# Mutational analysis of a minibinder to RNA polymerase subunit omega

The target was DNA-directed RNA polymerase subunit omega from Hyphomonas neptunium.

Target sequence: MARVTVEDCIQKVPNRFELVLLAAHRARMIREGSPLTIDRDNDKDPVVSLREIAETSIDLKVVKEALISNLQDIRPGEENEREADRVALQAAPAATEDDVLRAYQAELESGRDDRL

Starting binder sequence: SIIRIAKELAGAFAEEMKERLRDGTGIVSKLIRAAEALIEIVREELADPDASDEDRRIYRRMIPTLNSLVAALKRGASPDAIERIVDRLEAIIN

Predicted complex (target, then binder):
């Protein structure tokens, strides 16, 4: 049976961004030859990965740890740069988070000034 | 049992984006990475020879829309601009 839905997966991974990241990473692992934890049942790799998540047949902690490590060390020779990038992202590109929040708050204030 | 996962994941992604816009939370780099992962899934399904012509047309529209979303996030576009792109994505998948 291959009637898995994204809502089935959300009960296991409530953050939908994280769900997308996990599904894509697991599908890539399957494509690269990782063993399946369920029957393929003629499903494509992204569907298989979502079925694995929904049925909890794969250890999500292991997939999450592999995903985080992969995101940190994707390119060869970038480990030193990535460590510096991670520190810089928290310090310097906090502006990206602050910029989005600041722009959103400024728009709320200008657009909702009729309350005042 | 054929499930069009790219469209369902795009719907879940769009819903999460709107929640983050409303509460003003979220790490922009994580949003970008999630959008890029979604693009990867869409491209894989677009390349599937068994995909219907209707699905292929939808996937071909989803990719430039998601690319626009990534570009907007990288340049710090306003929440309204980002929401319009997300609304466009929702219209494509529905």
């Amino acid at each position: 049976m291959a009637r898995v839905t994204v809502e089935d997966c959300i009960q296991k991974v409530p953050n939908r961004f994280e769900l997308v990241l996990l599904a894509a990473h697991r599908a890539r692992m399957i494509r690269e030859g990782s063993p399946l934890t369920i029957d393929r049942d003629n499903d494509k790799d992204p569907v298989v990965s979502l079925r694995e998540i929904a049925e909890t047949s794969i250890d999500l902690k292991v997939v999450k740890e592999a995903l985080i490590s992969n995101l940190q060390d994707i390119r060869p020779g970038e480990e030193n740069e990535r460590e510096a990038d991670r520190v810089a992202l928290q310090a310097a590109p906090a502006a990206t988070e602050d910029d989005v929040l600041r722009a959103y708050q400024a728009e709320l204030e200008s657009g909702r000034d009729d309350r005042l | 049992s054929i499930i069009r996962i790219a469209k369902e994941l795009a719907g879940a992604f769009a819903e999460e984006m709107k929640e983050r816009l409303r509460d003003g939370t979220g790490i922009v780099s994580k949003l970008i990475r999630a959008a890029e992962a979604l693009i990867e899934i869409v491209r894989e399904e677009l390349a599937d020879p068994d995909a219907s012509d209707e699905d292929r047309r939808i996937y071909r529209r989803m990719i430039p829309t998601l690319n626009s979303l990534v570009a907007a996030l990288k340049r710090g576009a306003s929440p309204d601009a980002i929401e319009r792109i997300v609304d466009r994505l929702e219209a494509i998948i529905n």

All structures and effects on binding described here came from computation, and none was measured experimentally.

## 1. S78N

The loop mutation S78N was predicted to be neutral relative to the starting design, which served as the first parent. Binder Ser78 had no consistent target contact, whereas Asn78 lay against target Ala91 in a shifted pose. Binder Ser1 and Gly26 also gained backbone hydrogen bonds to target Asp43 and Val87, respectively. The added contacts brought no advantage, and the parent was retained.

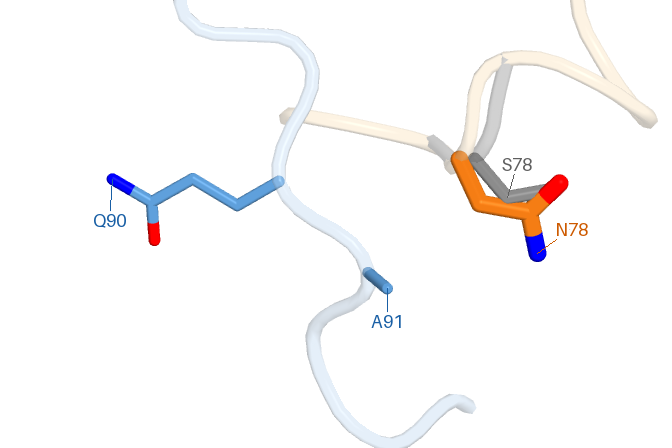
S78N near target Gln90 and Ala91, with the parent overlaid on the new pose (old side chain gray, new side chain orange, target residues blue). Dashes in these pictures mark polar contacts in a single prediction; the text goes by what most predictions agree on, which may be fewer bonds.

## 2. I27D

I27D ranked level with the parent and was not kept. Neither isoleucine nor aspartate at this binder loop position engaged the target steadily, which may explain why a charge could replace a hydrophobic group. The pose moved, and binder Glu8 gained a salt bridge to target Arg3.

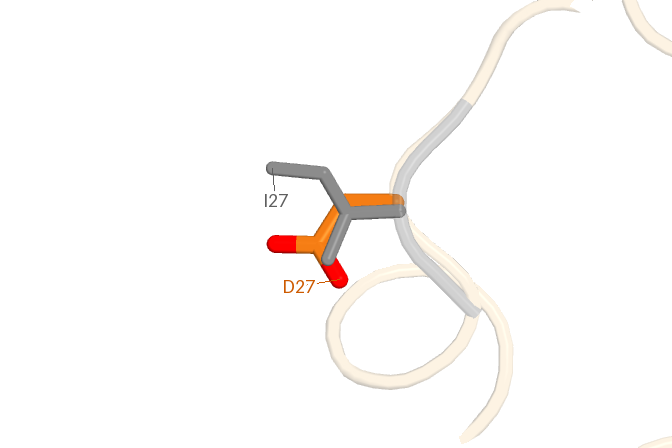
I27D, with the parent overlaid on the new pose and no target residue near enough to draw.

## 3. R22F+G24D+L38F

With R22F+G24D+L38F, predicted affinity fell sharply, and the variant was discarded. In the parent, Arg22 in helix 1 and Gly24 in the following loop lacked stable target contacts, while Leu38 in helix 2 grazed target Val20. The variant could not be placed reliably on the target, so its contacts offered no explanation. Phenylalanine may have crowded position 38, or losing glycine may have strained the loop, but no mutation was tested alone.

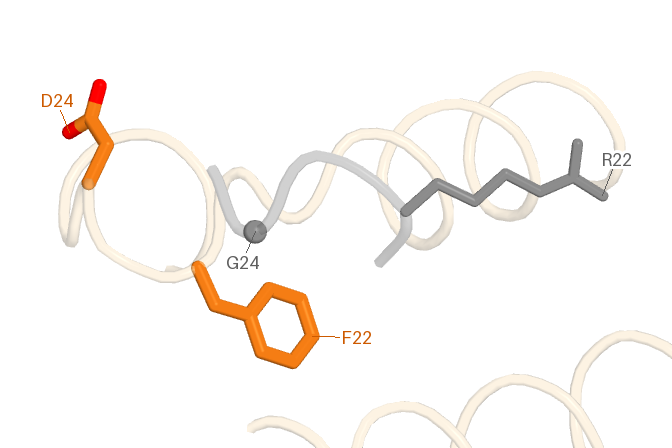
G24D and R22F, with the parent overlaid on the new pose and no target residue within drawing range.

## 4. I2N

The I2N variant was predicted to bind better and became the parent. At the start of binder helix 1, Ile2 had no persistent target contact, and Asn2 only brushed target Arg3 and Val47 in an altered pose. A polar side chain may have suited this helix end better, although such light contacts did not account for the gain.

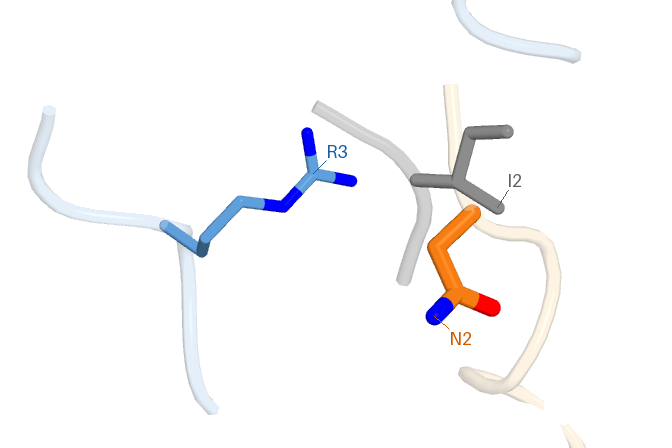
I2N beside target Arg3, with the parent superposed on the new pose.

## 5. E36F

E36F left predicted affinity essentially unchanged and was not adopted. Glu36 in binder helix 2 had no regular target partner, while Phe36 rested on target Pro93. The pose shifted, bringing binder Ile3 against target Arg3 and Val4. Aromatic rings often stack well with proline, but this pairing yielded no net benefit.

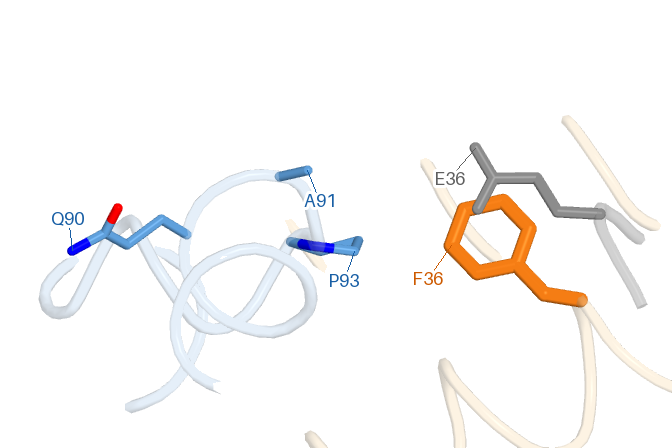
E36F with target Gln90, Ala91 and Pro93.

## 6. A12Q+L31G+D50W

The combination A12Q+L31G+D50W ranked about the same as the parent, which was retained. In binder helix 1, Gln12 kept alanine's contact with target Arg16, added a hydrogen bond to it and reached target Ile10. In helix 2, Gly31 gave up most of leucine's contact with target Phe17. Loop position 50 had no steady partner as aspartate or tryptophan. The shifted pose also lost the salt bridge from binder Glu40 to target Arg28, so gains and losses may have cancelled.

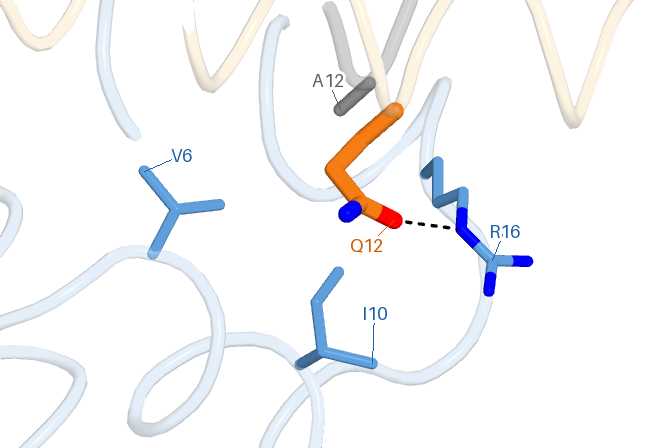
A12Q with target Val6, Ile10 and Arg16.

## 7. R43H

By the model, R43H made the binder neither more nor less likely to bind, and it was dropped. Neither side chain at this helix 2 position held a target contact, consistent with a minor role at the interface. The pose changed, with binder Ile5 now meeting target Pro46.

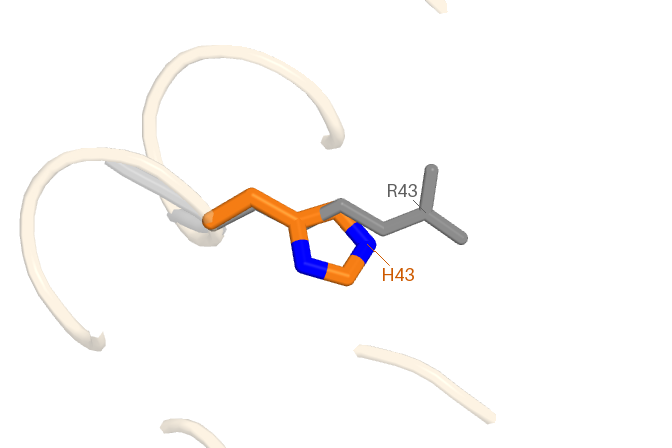
R43H, with the parent superposed on the new pose and no target residue close enough to show.

## 8. E45F

Predicted affinity rose greatly with E45F, which was carried forward alongside I2N. Glu45 in binder helix 2 had made no steady target contact, whereas Phe45 settled against target Lys44, Pro46 and Val47. The ring probably suited the nonpolar surface formed by the proline, the valine and the lysine's hydrocarbon stem in this loop. As the pose adjusted, binder Arg4 gained a hydrogen bond to the backbone of target Val4, while binder Leu9 left target Leu19 and Val20.

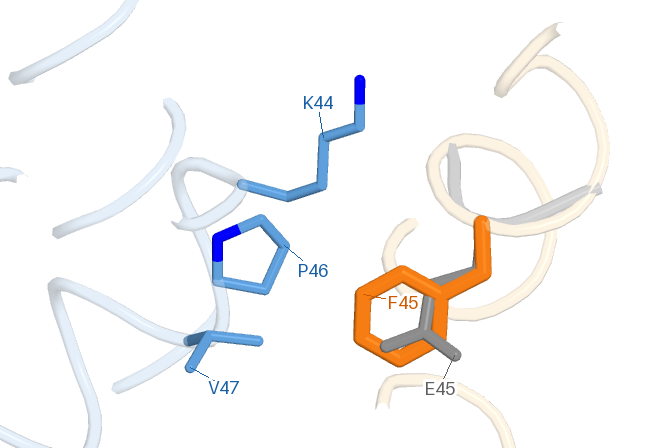
E45F with target Lys44, Pro46 and Val47, the parent being overlaid on the new pose.

## 9. I27N+K30M+L31A

I27N+K30M+L31A was predicted to be beneficial, and all three mutations entered the parent. In binder helix 2, Lys30 had only skimmed target Asn15 and Leu21, but Met30 lay against target Phe17, Glu18 and Leu21 in a shifted pose. Binder Ala31 kept leucine's contact with target Phe17 and lost the one with Leu89. In the binder loop, position 27 moved from target Arg82 to Ala103. Methionine's flexible, nonpolar chain plausibly fitted the hydrophobic patch better than lysine, although its contribution was not isolated.

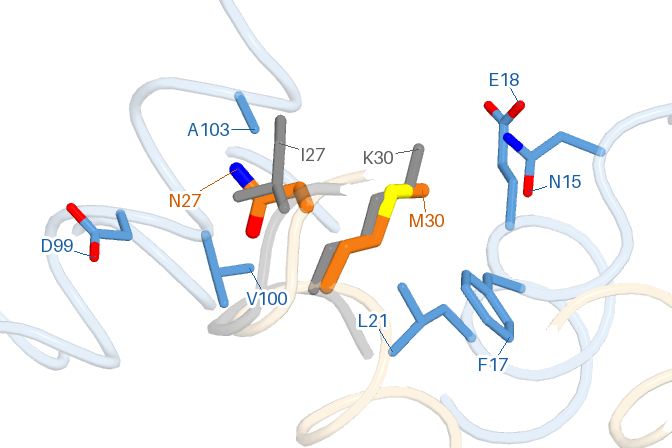
K30M and I27N near target Phe17, Glu18, Leu21 and Ala103, with the parent overlaid on the new pose.

## 10. S29L

S29L had no appreciable effect on the ranking and was not kept. Ser29, early in binder helix 2, had contacted target Asp99 and Val100, and Leu29 instead met target Tyr104 and Leu116. Binder Glu16 gained a salt bridge to target Arg112, while binder Ile5 left target Leu50. The larger side chain appeared to trade one set of contacts for another of similar value.

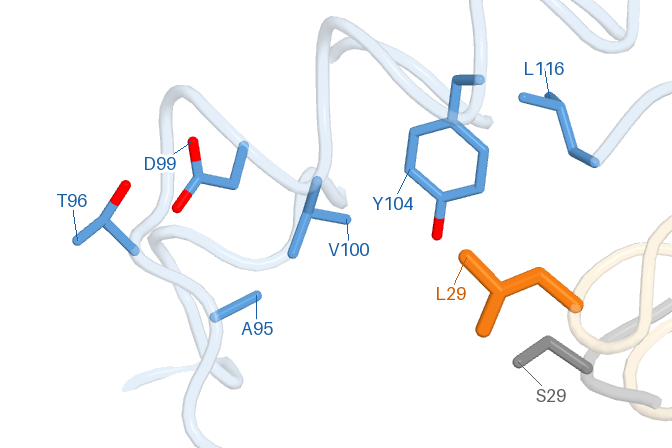
S29L among target residues including Asp99, Val100, Tyr104 and Leu116.

## 11. N27D

The N27D variant was predicted to bind about as well as the parent, which stayed in place. Binder Asn27 had touched target Ala103, whereas the similarly sized but charged Asp27 had no lasting partner. Together with the neutral I27D result, this suggested that the loop side chain contributed little.

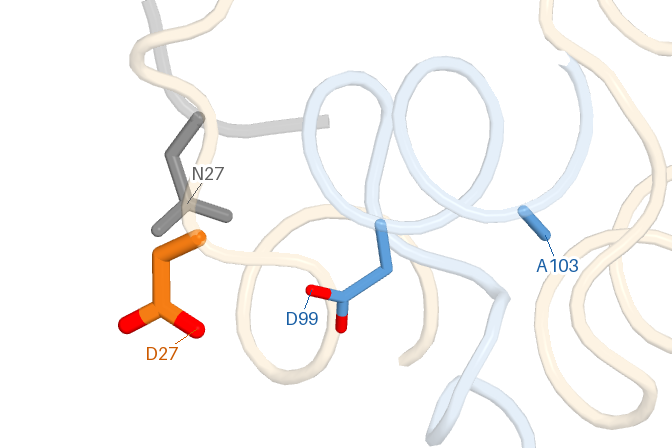
N27D with target Asp99 and Ala103.

## 12. A12E+S29L+A34M

A12E+S29L+A34M ranked far worse and was rejected. Binder Glu12 added a salt bridge to alanine's partner, target Arg16, and reached target Ile10. Binder Leu29 kept target Asp99 but exchanged Val100 for Ala95 and Ala103. In helix 2, binder Ala34 had sat against target Phe17, and Met34 extended to Val20 as well. Meanwhile, binder Ile5 and Leu9 lost target Leu50, and binder Arg4 lost its hydrogen bond to target Val4.

Because S29L alone was neutral and position 12 had accepted glutamine, crowding by Met34 was a plausible cause. An effect of the charge on Glu12, or of the combination, could not be excluded.

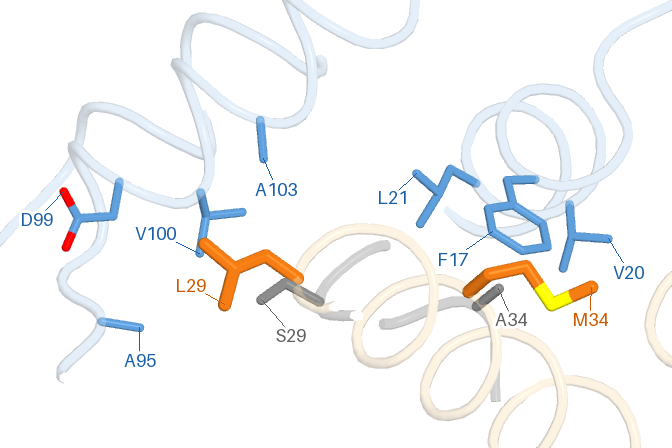
S29L and A34M near target Phe17, Val20, Ala95, Asp99 and Ala103.

## 13. S29T

A neutral effect was predicted for S29T, so serine was retained. Binder Thr29 preserved the contact with target Val100 and replaced target Asp99 with Ala95. Elsewhere, binder Met30 reached target Glu107, and binder Glu16 lost its salt bridge to target Arg16. As with leucine, extra nonpolar bulk at position 29 seemed tolerated but unrewarded.

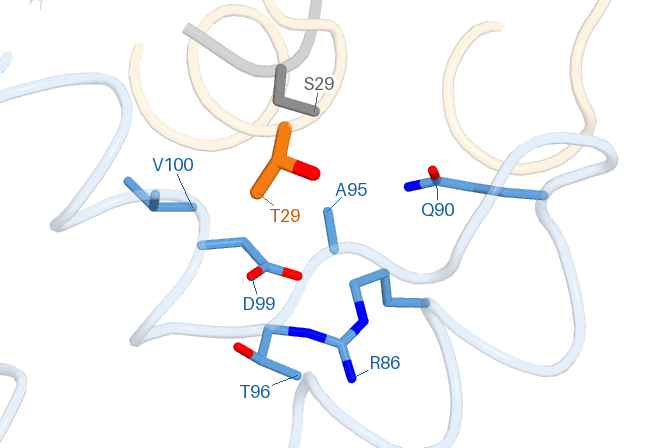
S29T among target residues including Ala95, Asp99 and Val100.

## 14. E44D

Predicted affinity held steady with E44D, and the parent was unchanged. Glu44 in binder helix 2 had leaned on target Pro46, close to the like charge of target Asp45. The shorter Asp44 kept the proline contact and formed a salt bridge with target Lys44. This better charge pairing may have been offset as binder Ile5 left target Leu50 and binder Glu16 lost its salt bridge to target Arg16.

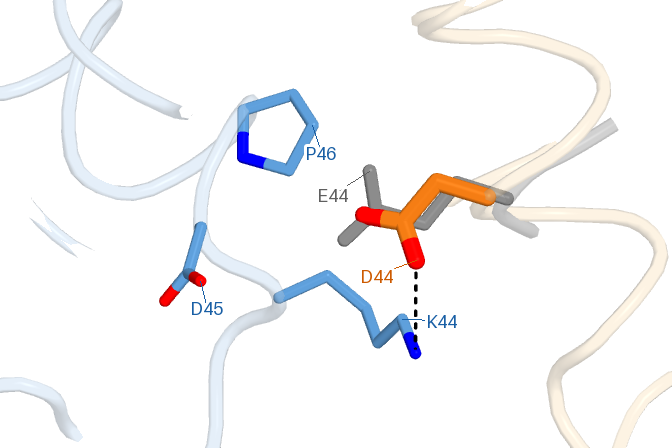
E44D with target Lys44, Asp45 and Pro46.

## 15. N2D+A12Y+A37Q

N2D+A12Y+A37Q ranked alongside the parent and was not carried forward. Binder Asn2 had lightly touched target Lys44 and Val47, whereas Asp2 formed a salt bridge with that lysine. Binder Tyr12 spread beyond target Arg16 to Val6, Glu7 and Ile10. In helix 2, Gln37 exchanged alanine's contacts with target Val20 and Leu21 for Ala24 and a hydrogen bond to Arg28. Binder Arg4 and Glu16 lost their hydrogen bonds to the target backbone, perhaps balancing these additions.

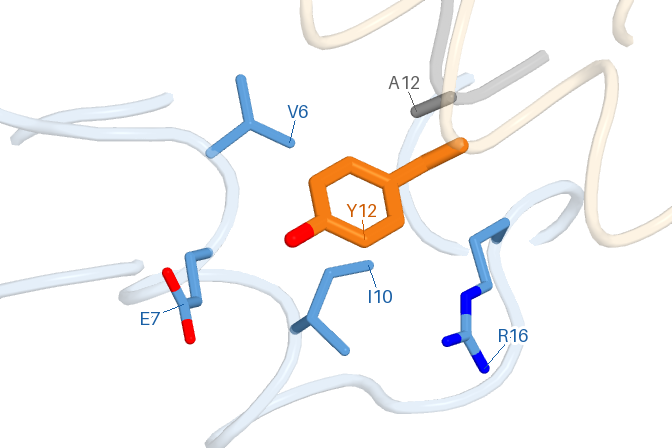
A12Y with target Val6, Glu7, Ile10 and Arg16.

## 16. S29L+M30Y+A34S

The S29L+M30Y+A34S variant was about as likely to bind as the parent, by the model, and was set aside. Binder Leu29 kept target Val100 and met Glu97 in place of Asp99. Of methionine's partners, binder Tyr30 retained only target Leu21. Binder Ser34 stayed against target Phe17 and added a hydrogen bond to its backbone. Serine is close to alanine in size, so its acceptance fitted the idea that space at position 34 was limited.

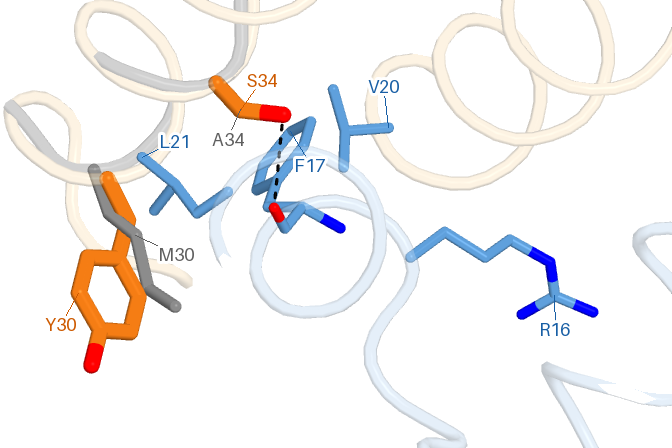
M30Y and A34S with target Arg16, Phe17, Val20 and Leu21, the parent being superposed on the new pose.

## 17. E15D+I41V+E44N

E15D+I41V+E44N was predicted to be neutral and was not adopted. In binder helix 1, shortening Glu15 to aspartate reduced a salt bridge with target Arg16 to a glancing contact. In helix 2, Val41 preserved isoleucine's contacts with target Ala24 and Pro46, while Asn44 stayed on that proline without placing a negative charge beside target Asp45. Relief of this repulsion may have compensated for the lost salt bridges, including that between binder Asp48 and target Lys44.

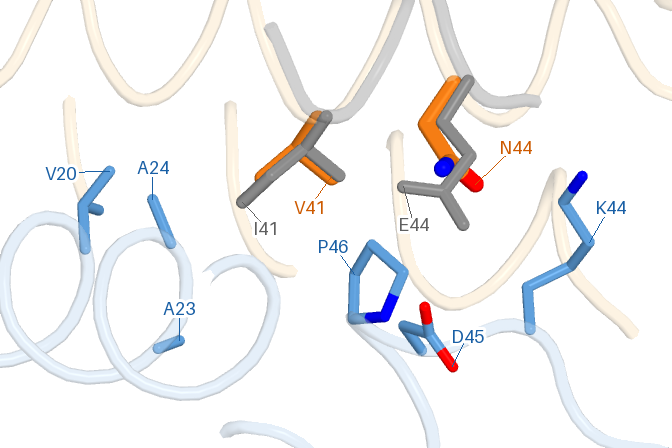
I41V and E44N near target Ala24, Lys44, Asp45 and Pro46.

## Final design and interface preferences

The best design carried I2N+I27N+K30M+L31A+E45F. It ranked far better than the starting binder, and its interface was predicted with confidence.

Final binder sequence: SNIRIAKELAGAFAEEMKERLRDGTGNVSMAIRAAEALIEIVREFLADPDASDEDRRIYRRMIPTLNSLVAALKRGASPDAIERIVDRLEAIIN

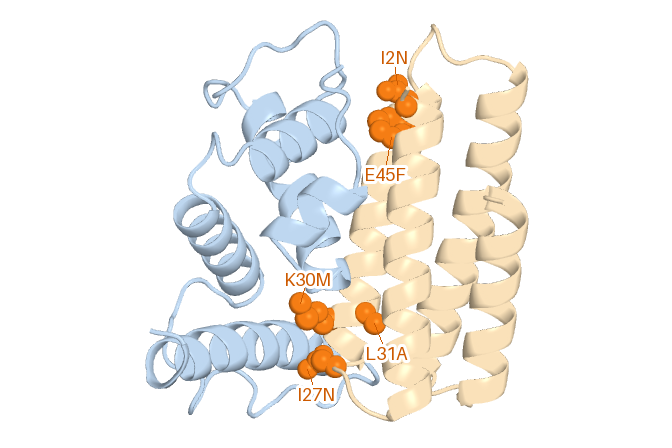
The final complex, with the target pale blue, the binder pale orange and side chains differing from the start as orange spheres.

The predictions favored nonpolar coverage of the target's Lys44–Val47 loop, most clearly by an aromatic ring at binder position 45, with aliphatic Ile41 alongside. Target Phe17 was surrounded by binder Phe13, Met17, Arg20, Met30, Ala31 and Ala34, where an uncharged, largely hydrophobic residue at 30 and a small one at 34 appeared suitable. Binder Ile5 and Leu9 covered target Leu50, and asparagine was preferred to isoleucine at binder position 2.

Acidic binder residues complemented the target's basic ones: Glu15 and Glu16 paired with target Arg16, Glu40 with target Arg28, and Asp48 with target Lys44. Some of these pairs were lost in neutral variants, and extra contacts from binder positions 12, 36 and 78 came with no net gain. The predictions argued against R22F+G24D+L38F and A12E+S29L+A34M. Both enlarged a helix 2 residue near target Val20, suggesting, without isolating the cause, that added bulk at binder positions 34 and 38 is best avoided.